# Refining a minibinder against 3-hydroxyacyl-ACP dehydratase

The target is a 3-hydroxyacyl-ACP dehydratase from Bacteroidota.

Target sequence: MFLNNLYTVEGITRNEAEIRATVLLNSNSPVYGAHFPGNPITPGACLVEMGRELCALVLEKNMFLEKADHVKFLKGIHPEETPHIEYLILPEYLKEQDVWKIRIEVTGGNVQMTKMVLWLKEIVSV

Starting minibinder: DEMIEMFEEFLERMKKVVEKFAKQKKLKFSEDEFEKEFSYDDSFKYFVKDFEEFKKNFKKYAKENQ

Structure prediction before any mutation:
Amino acid sequence: MFLNNLYTVEGITRNEAEIRATVLLNSNSPVYGAHFPGNPITPGACLVEMGRELCALVLEKNMFLEKADHVKFLKGIHPEETPHIEYLILPEYLKEQDVWKIRIEVTGGNVQMTKMVLWLKEIVSV
Amino acid sequence: DEMIEMFEEFLERMKKVVEKFAKQKKLKFSEDEFEKEFSYDDSFKYFVKDFEEFKKNFKKYAKENQ
Repeated sequence: MFLNNLYTVEGITRNEAEIRATVLLNSNSPVYGAHFPGNPITPGACLVEMGRELCALVLEKNMFLEKADHVKFLKGIHPEETPHIEYLILPEYLKEQDVWKIRIEVTGGNVQMTKMVLWLKEIVSV
Repeated sequence: DEMIEMFEEFLERMKKVVEKFAKQKKLKFSEDEFEKEFSYDDSFKYFVKDFEEFKKNFKKYAKENQ
């Protein structure tokens, strides 16, 4: 899991419609050695996978990423400049399709960094 | 070794997600305000480009650090 390798969870708060997860990025991750040498920037694909893991954690479900759409990178997340980021998670369960449509906004230092929509399905344990 | 293997498995899973979206050039834009700000084609192209660069660079990194 990327959890405890690329990032750690600092806190989770929630109300009726919103879940907020604060995380600390690990600037020593091999991810940043690769993306990019001398200029570490959090890859967009990693932000998507972190989103999946955080959704699985907060919904207490094993979840499969069916698709990600509406992914928009507004500002690059440099782990040394912006080590603390927040995932705002807005889950919606669509009963007819048996799928979770989850809107995510990622902020750092009160600046919006990334927006995405994740389509997640629960994995039934065997 | 275990961490590199974890990221390589992730890259294969994400490759399938990216390929699925590459086939959906006609995806309708959302009707709600949160999603109206997206240019789907532009946002998707940037995501794919970033992913392909990361995948390429990580495979090189993993080879050099084994």

All structures and outcomes here are computed predictions, not measurements, and real binding may differ.

## 1. F38E

In the F38E variant, predicted recognition of the target is about equal to that of the baseline, meaning the best design so far (here, the starting one). Phe38, in a binder loop, rests against the target's His70, Lys72 and Lys115, whereas glutamate finds no lasting partner. Contacts with target Glu66 and Arg103 also disappear, suggesting that these interactions contribute little. The mutation is not kept.

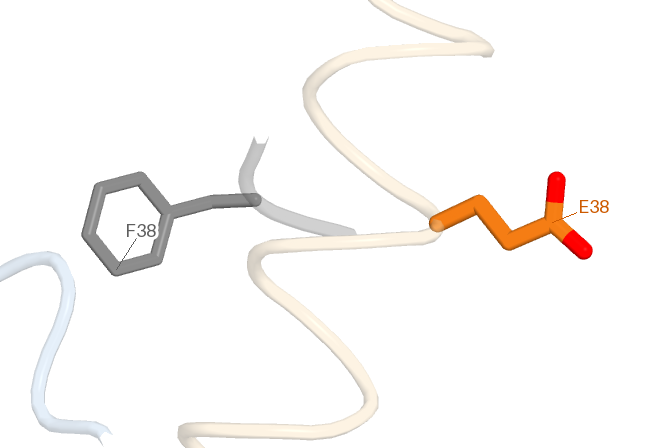
F38E with the old binder laid onto the new pose, old side chain gray and new one orange; target residues, blue in other close-ups, are too distant to draw. The close-ups each come from a single predicted structure, whose polar contacts are dashed; the text goes by what most predictions agree on, which may be fewer bonds.

## 2. F54L

F54L versus the baseline: the advantage in predicted binding goes to the baseline. Phe54, on the binder's third helix, nestles among the target's Val31, His35, Pro43 and Cys46. Leucine keeps His35 and Pro43 but loses the others, so it probably fills this site less completely despite being hydrophobic. Phe54 stays.

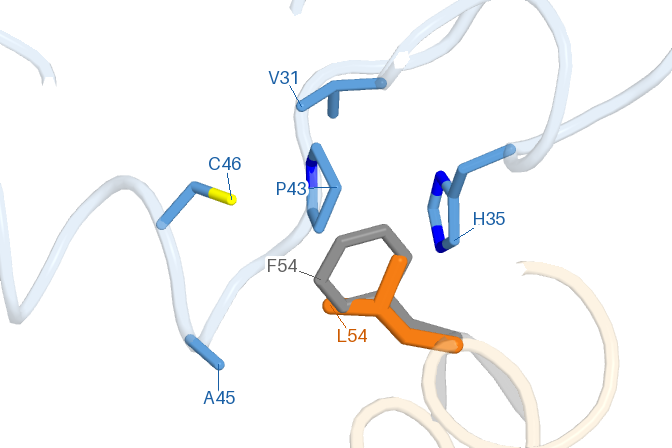
F54L with target residues Val31, His35, Pro43, Ala45 and Cys46.

## 3. D50T

Following D50T, the modelled complex shows greatly impaired binding. Asp50, on the binder's third helix, hydrogen-bonds to the target's His35 and the backbone of Gly44. With threonine, the binder cannot be placed reliably. A neutral, branched side chain may be unable to reproduce the carboxylate's hydrogen bonding, and the mutation is dropped.

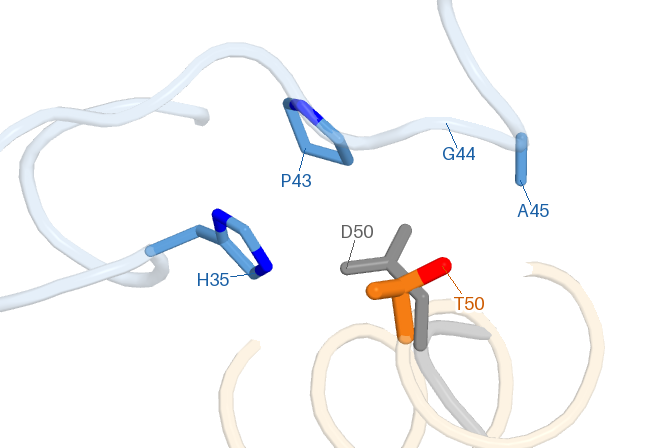
D50T with target residues His35, Pro43, Gly44 and Ala45.

## 4. F10H

F10H in the binder, compared with the baseline, produces much looser predicted binding. Phe10, on the first helix, lies against the target's Phe2, Ala45, Cys46 and Glu49. The variant's position is too uncertain to read new contacts from, but histidine's smaller, more polar ring plausibly suits this largely nonpolar patch poorly. Phe10 is retained.

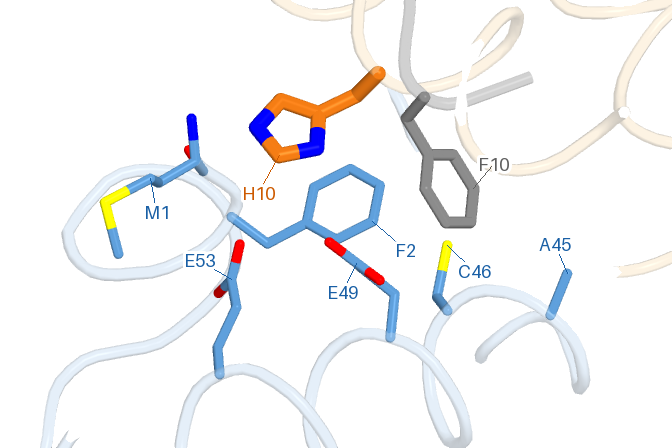
F10H with target residues Met1, Phe2, Ala45, Cys46, Glu49 and Glu53.

## 5. F54W

For the F54W variant, we'd expect binding to be far weaker than the baseline's. Phenylalanine's fit against target Val31, His35, Pro43 and Cys46 gives way to an uncertain binding arrangement. Tryptophan may simply be too bulky. Together with the leucine result, this suggests a site that selects for size and shape, and the baseline stands.

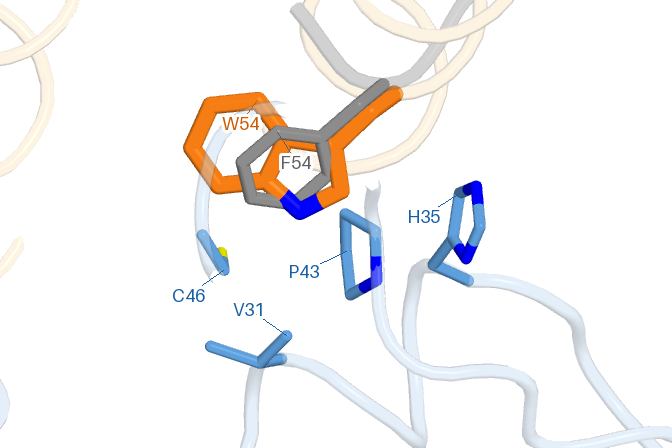
F54W with target residues Val31, His35, Pro43 and Cys46.

## 6. F10L

In the F10L variant, predicted recognition of the target is much poorer than in the baseline. No dependable structure of the complex emerges to show what becomes of the packing on target Phe2, Ala45, Cys46 and Glu49. Since leucine is nonpolar, hydrophobicity alone seems insufficient at binder position 10, which keeps its phenylalanine.

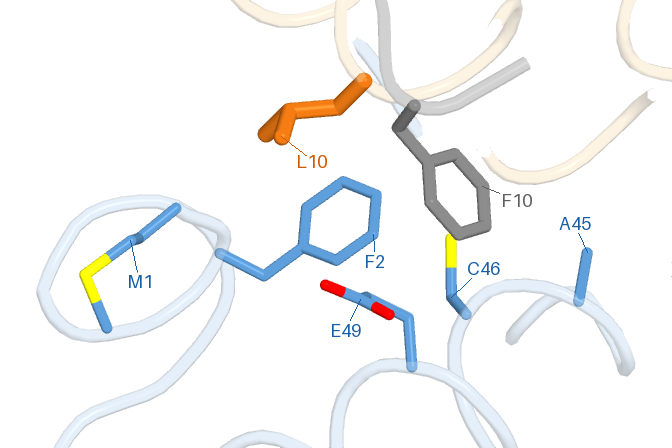
F10L with target residues Met1, Phe2, Ala45, Cys46 and Glu49.

## 7. F7I

F7I versus the baseline: a large advantage in predicted binding goes to the variant. On the binder's first helix, Phe7 touches the target's Phe2 and Val31, while Ile7 keeps Val31 and trades Phe2 for Pro30. A compact, branched side chain may sit more comfortably on this proline–valine surface.

Elsewhere, binder Asp32 loses its salt bridge to target Arg103, and binder Phe34 leaves target Arg103 and Lys115. The contacts alone don't explain so large a gain. F7I becomes the baseline.

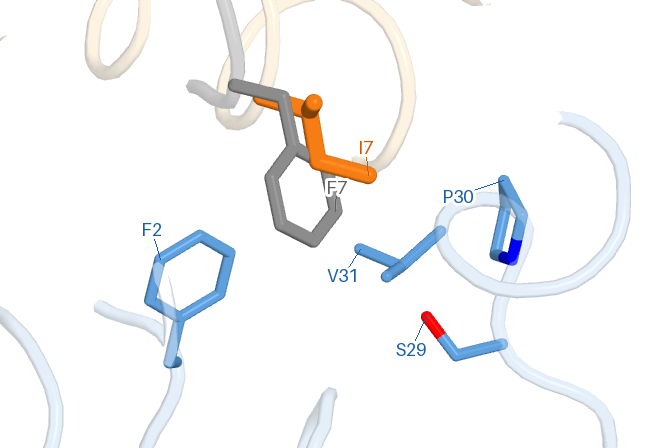
F7I with target residues Phe2, Ser29, Pro30 and Val31.

## 8. F21L

Following F21L, the complex shows impaired binding in the prediction. In the current baseline, Phe21 on the binder's first helix leans on the target's Lys67 and Ala68, but leucine reaches only Lys67. Binder Lys28 also comes close to target Lys67, pairing like charges. Either that repulsion or the lost Ala68 contact could be responsible. Leucine is not adopted.

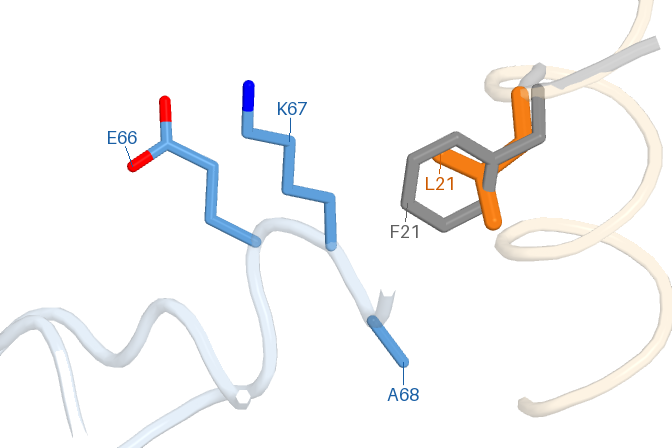
F21L with target residues Glu66, Lys67 and Ala68.

## 9. E53F

E53F in the binder, compared with the baseline, produces roughly equivalent predicted binding. Glu53 on the third helix already touches the target's Phe36, and phenylalanine does the same. Binder Met14 gains contact with target Glu49 and Leu65, and binder Phe47 with target Val71, but the added packing brings no clear benefit. Glu53 stays.

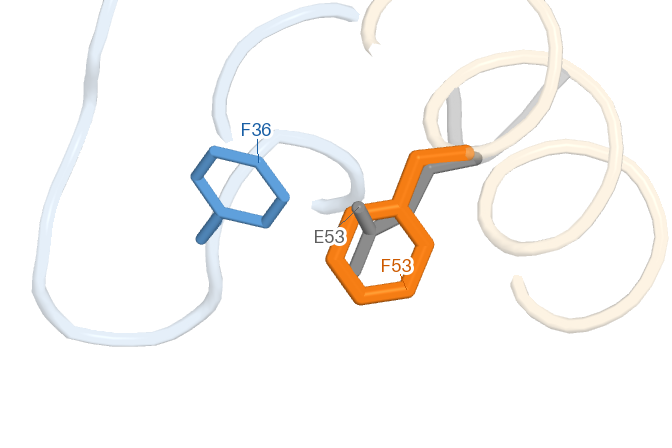
E53F with target residue Phe36.

## 10. F54V

For the F54V variant, we'd expect much weaker binding than the baseline's. Binder Phe54 now contacts target Ala34 as well as Val31, His35, Pro43 and Cys46. Valine is probably too short to span that surface, and the binder has no well-defined placement with it. The mutation is discarded.

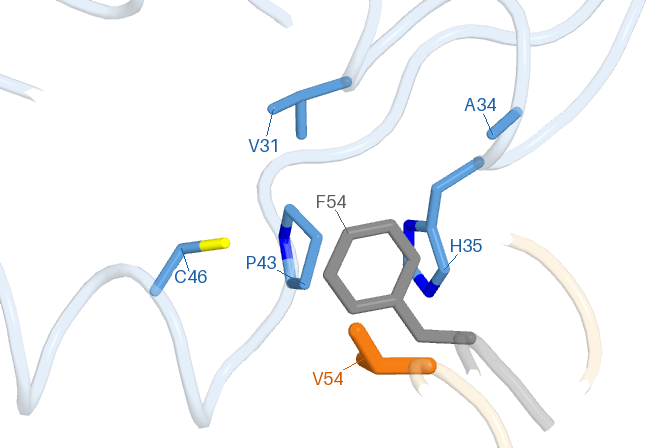
F54V with target residues Val31, Ala34, His35, Pro43 and Cys46.

## 11. F54D

In the F54D variant, computed recognition of the target is far poorer than in the baseline. Again, the complex is too uncertain to interpret. Aspartate removes the ring that covers target Val31, Pro43 and their neighbors, and would put a charge where shedding water is likely to be costly. The binder keeps Phe54.

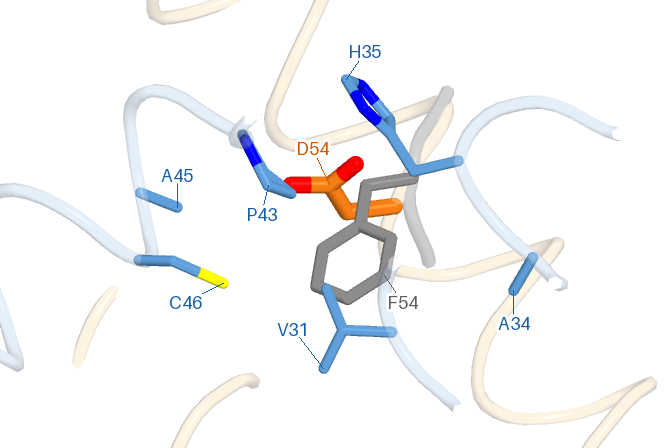
F54D with target residues Val31, Ala34, His35, Pro43, Ala45 and Cys46.

## 12. F51K

F51K versus the baseline: predicted binding heavily favors the baseline. Phe51, on the binder's third helix, touches only the target's Ala45, yet lysine leaves the binder without a credible docking position. That modest contact hardly explains the loss. The ring may also support the binder's own fold, a job for which charged lysine is poorly suited. Phe51 remains.

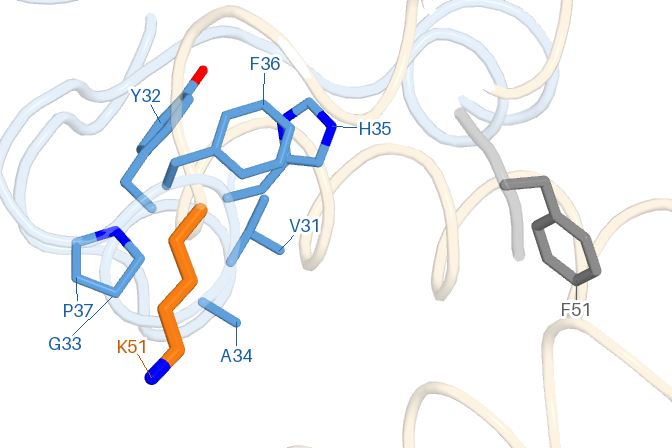
The F51K variant laid onto the earlier design's pose, with target residues Val31 through Pro37.

## 13. D50F

Following D50F, the modelled complex shows severely impaired binding. Phenylalanine's side chain cannot make the hydrogen bonds that binder Asp50 forms with target His35 and the Gly44 backbone, and no trustworthy alternative arrangement appears. Taken with threonine, this points to a need for a compact hydrogen-bond acceptor, perhaps a charged one. Asp50 is kept.

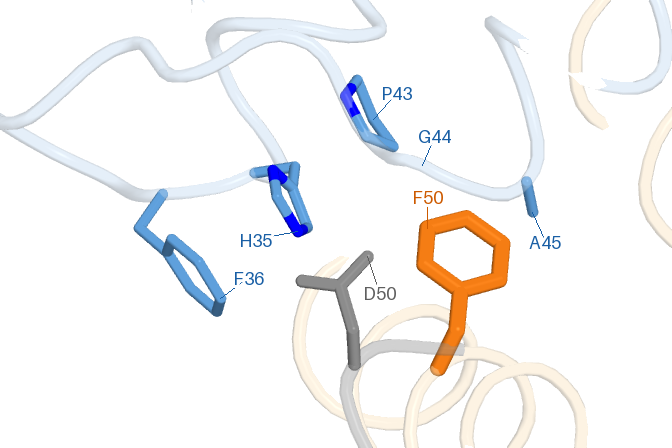
D50F with target residues His35, Phe36, Pro43, Gly44 and Ala45.

## 14. F47D

F47D in the binder, compared with the baseline, produces far looser predicted binding. Phe47, on the third helix, covers the target's Gly44, Ala45, Val48 and Phe73. With aspartate, it is unclear where the binder sits. A short, charged side chain is presumably a poor partner for this hydrophobic surface, and the baseline is unchanged.

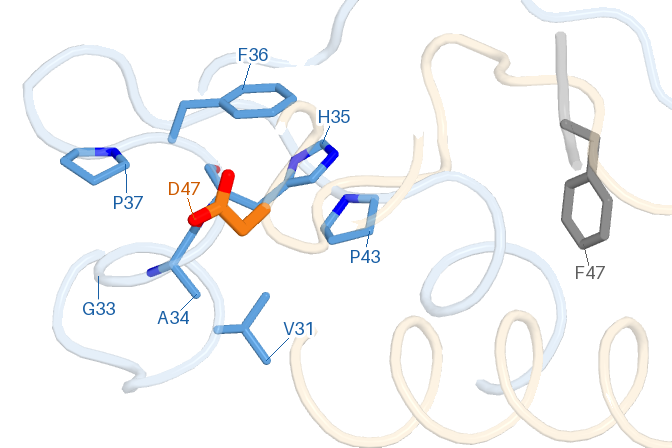
The F47D variant laid onto the earlier design's pose, with target residues including Val31, His35, Phe36 and Pro43.

## 15. F21Q

For the F21Q variant, we'd expect binding to be stronger than the baseline's. Where binder Phe21 simply rests on target Lys67 and Ala68, glutamine keeps the Lys67 contact and hydrogen-bonds to the Ala68 backbone and to Asp69. Its amide likely suits this target strand by satisfying polar groups that neither phenylalanine nor leucine can.

Other contacts shift too. Binder Met14, Phe47 and Asp50 pick up target Leu65, Val71 and Phe73, respectively. Meanwhile, binder Tyr46 leaves target Phe73, Phe47 leaves target Gly44, and Asp50 loses its hydrogen bond to target His35. The baseline is now F7I/F21Q.

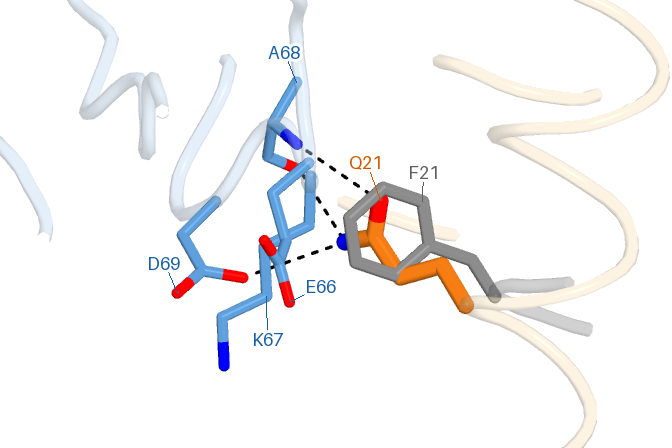
F21Q with target residues Glu66, Lys67, Ala68 and Asp69.

## 16. F10L on the F7I/F21Q baseline

In this F10L variant, predicted recognition is again much poorer than in the baseline. This time the contacts are readable: leucine retains target Phe2 and Glu49 but loses Ala45 and Cys46, supporting the idea that the ring's reach matters. Binder Gln21 also loses its hydrogen bond to target Asp69. New packing of binder Ile7 on target Phe2, and binder Met14 on target Ala45, doesn't compensate, so Phe10 stays.

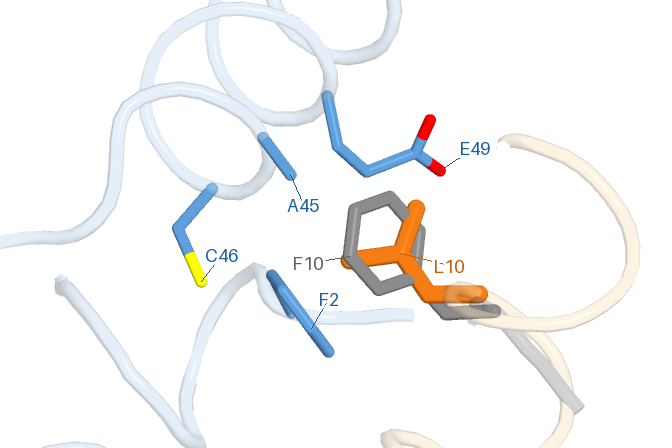
F10L with target residues Phe2, Ala45, Cys46 and Glu49.

## 17. D32E

D32E versus the baseline: predicted binding is essentially a tie. Asp32, in a binder loop, has no persistent target contact in this baseline, and neither does the longer glutamate. Binder Phe47 regains target Gly44, but exchanging similar acids away from the interface seems to matter little. The mutation is not carried forward.

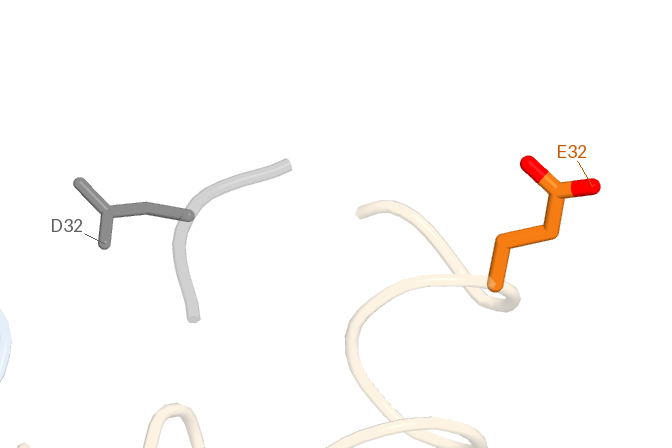
D32E with the old binder laid onto the new pose and no target residue near enough to draw.

## 18. E53F on the F7I/F21Q baseline

Following E53F, the complex shows practically unchanged predicted binding. Either side chain touches target Phe36, as before. Binder Phe47 recovers target Gly44, while binder Asp50 trades its contact with target Phe73 for the hydrogen bond to His35. A ring at binder position 53 offers no evident advantage in either background, so glutamate remains.

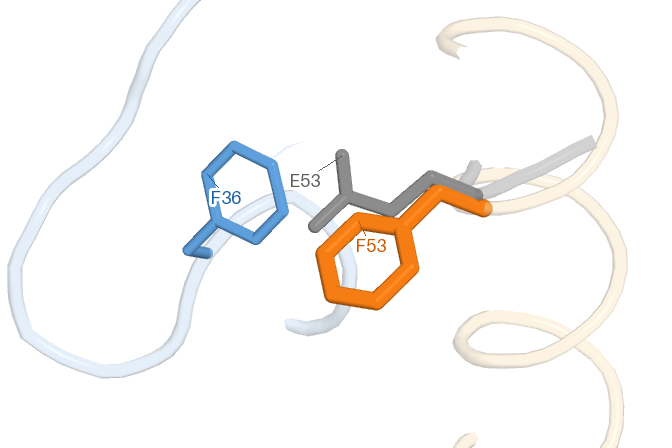
E53F with target residue Phe36.

## The resulting design

The best design overall is F7I/F21Q, with a confidently modelled interface and much better predicted binding than the starting minibinder.

Final sequence: DEMIEMIEEFLERMKKVVEKQAKQKKLKFSEDEFEKEFSYDDSFKYFVKDFEEFKKNFKKYAKENQ

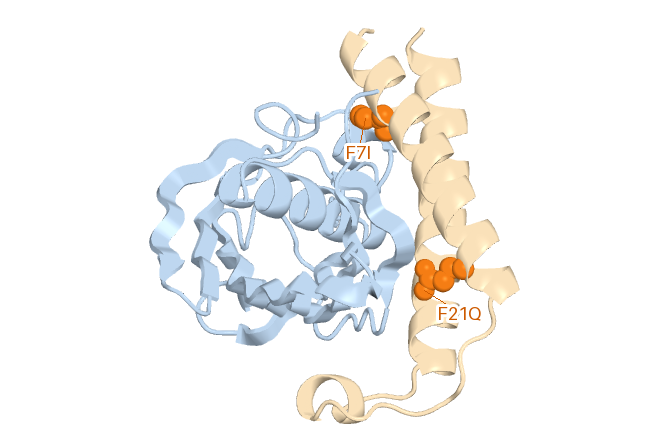
The whole final complex, with the target pale blue, the binder pale orange and the side chains changed by F7I/F21Q as orange spheres.

## What this target wants from a binder

The predictions favor an interface carried by the binder's first and third helices. The starting contacts made by the second helix and its neighboring loops are absent from the final design.

At the center, they favor phenylalanine at binder positions 10, 47, 51 and 54, gathered around the target stretch from Pro43 to Glu49. Every replacement tried at these positions weakens predicted binding, including leucine at 10 and both smaller and larger hydrophobic residues at 54. Position 7 differs, preferring isoleucine against target Pro30 and Val31.

Polar side chains are favored where they can reach the target's backbone: aspartate at binder position 50 for Gly44, and glutamine at 21 for Ala68, with a further hydrogen bond to Asp69. The changes tried at binder positions 32, 38 and 53 make little difference.

The predictions argue against putting charges at 47, 51 or 54, resizing the rings at 10 or 54, using leucine at 21, or giving up the carboxylate at 50.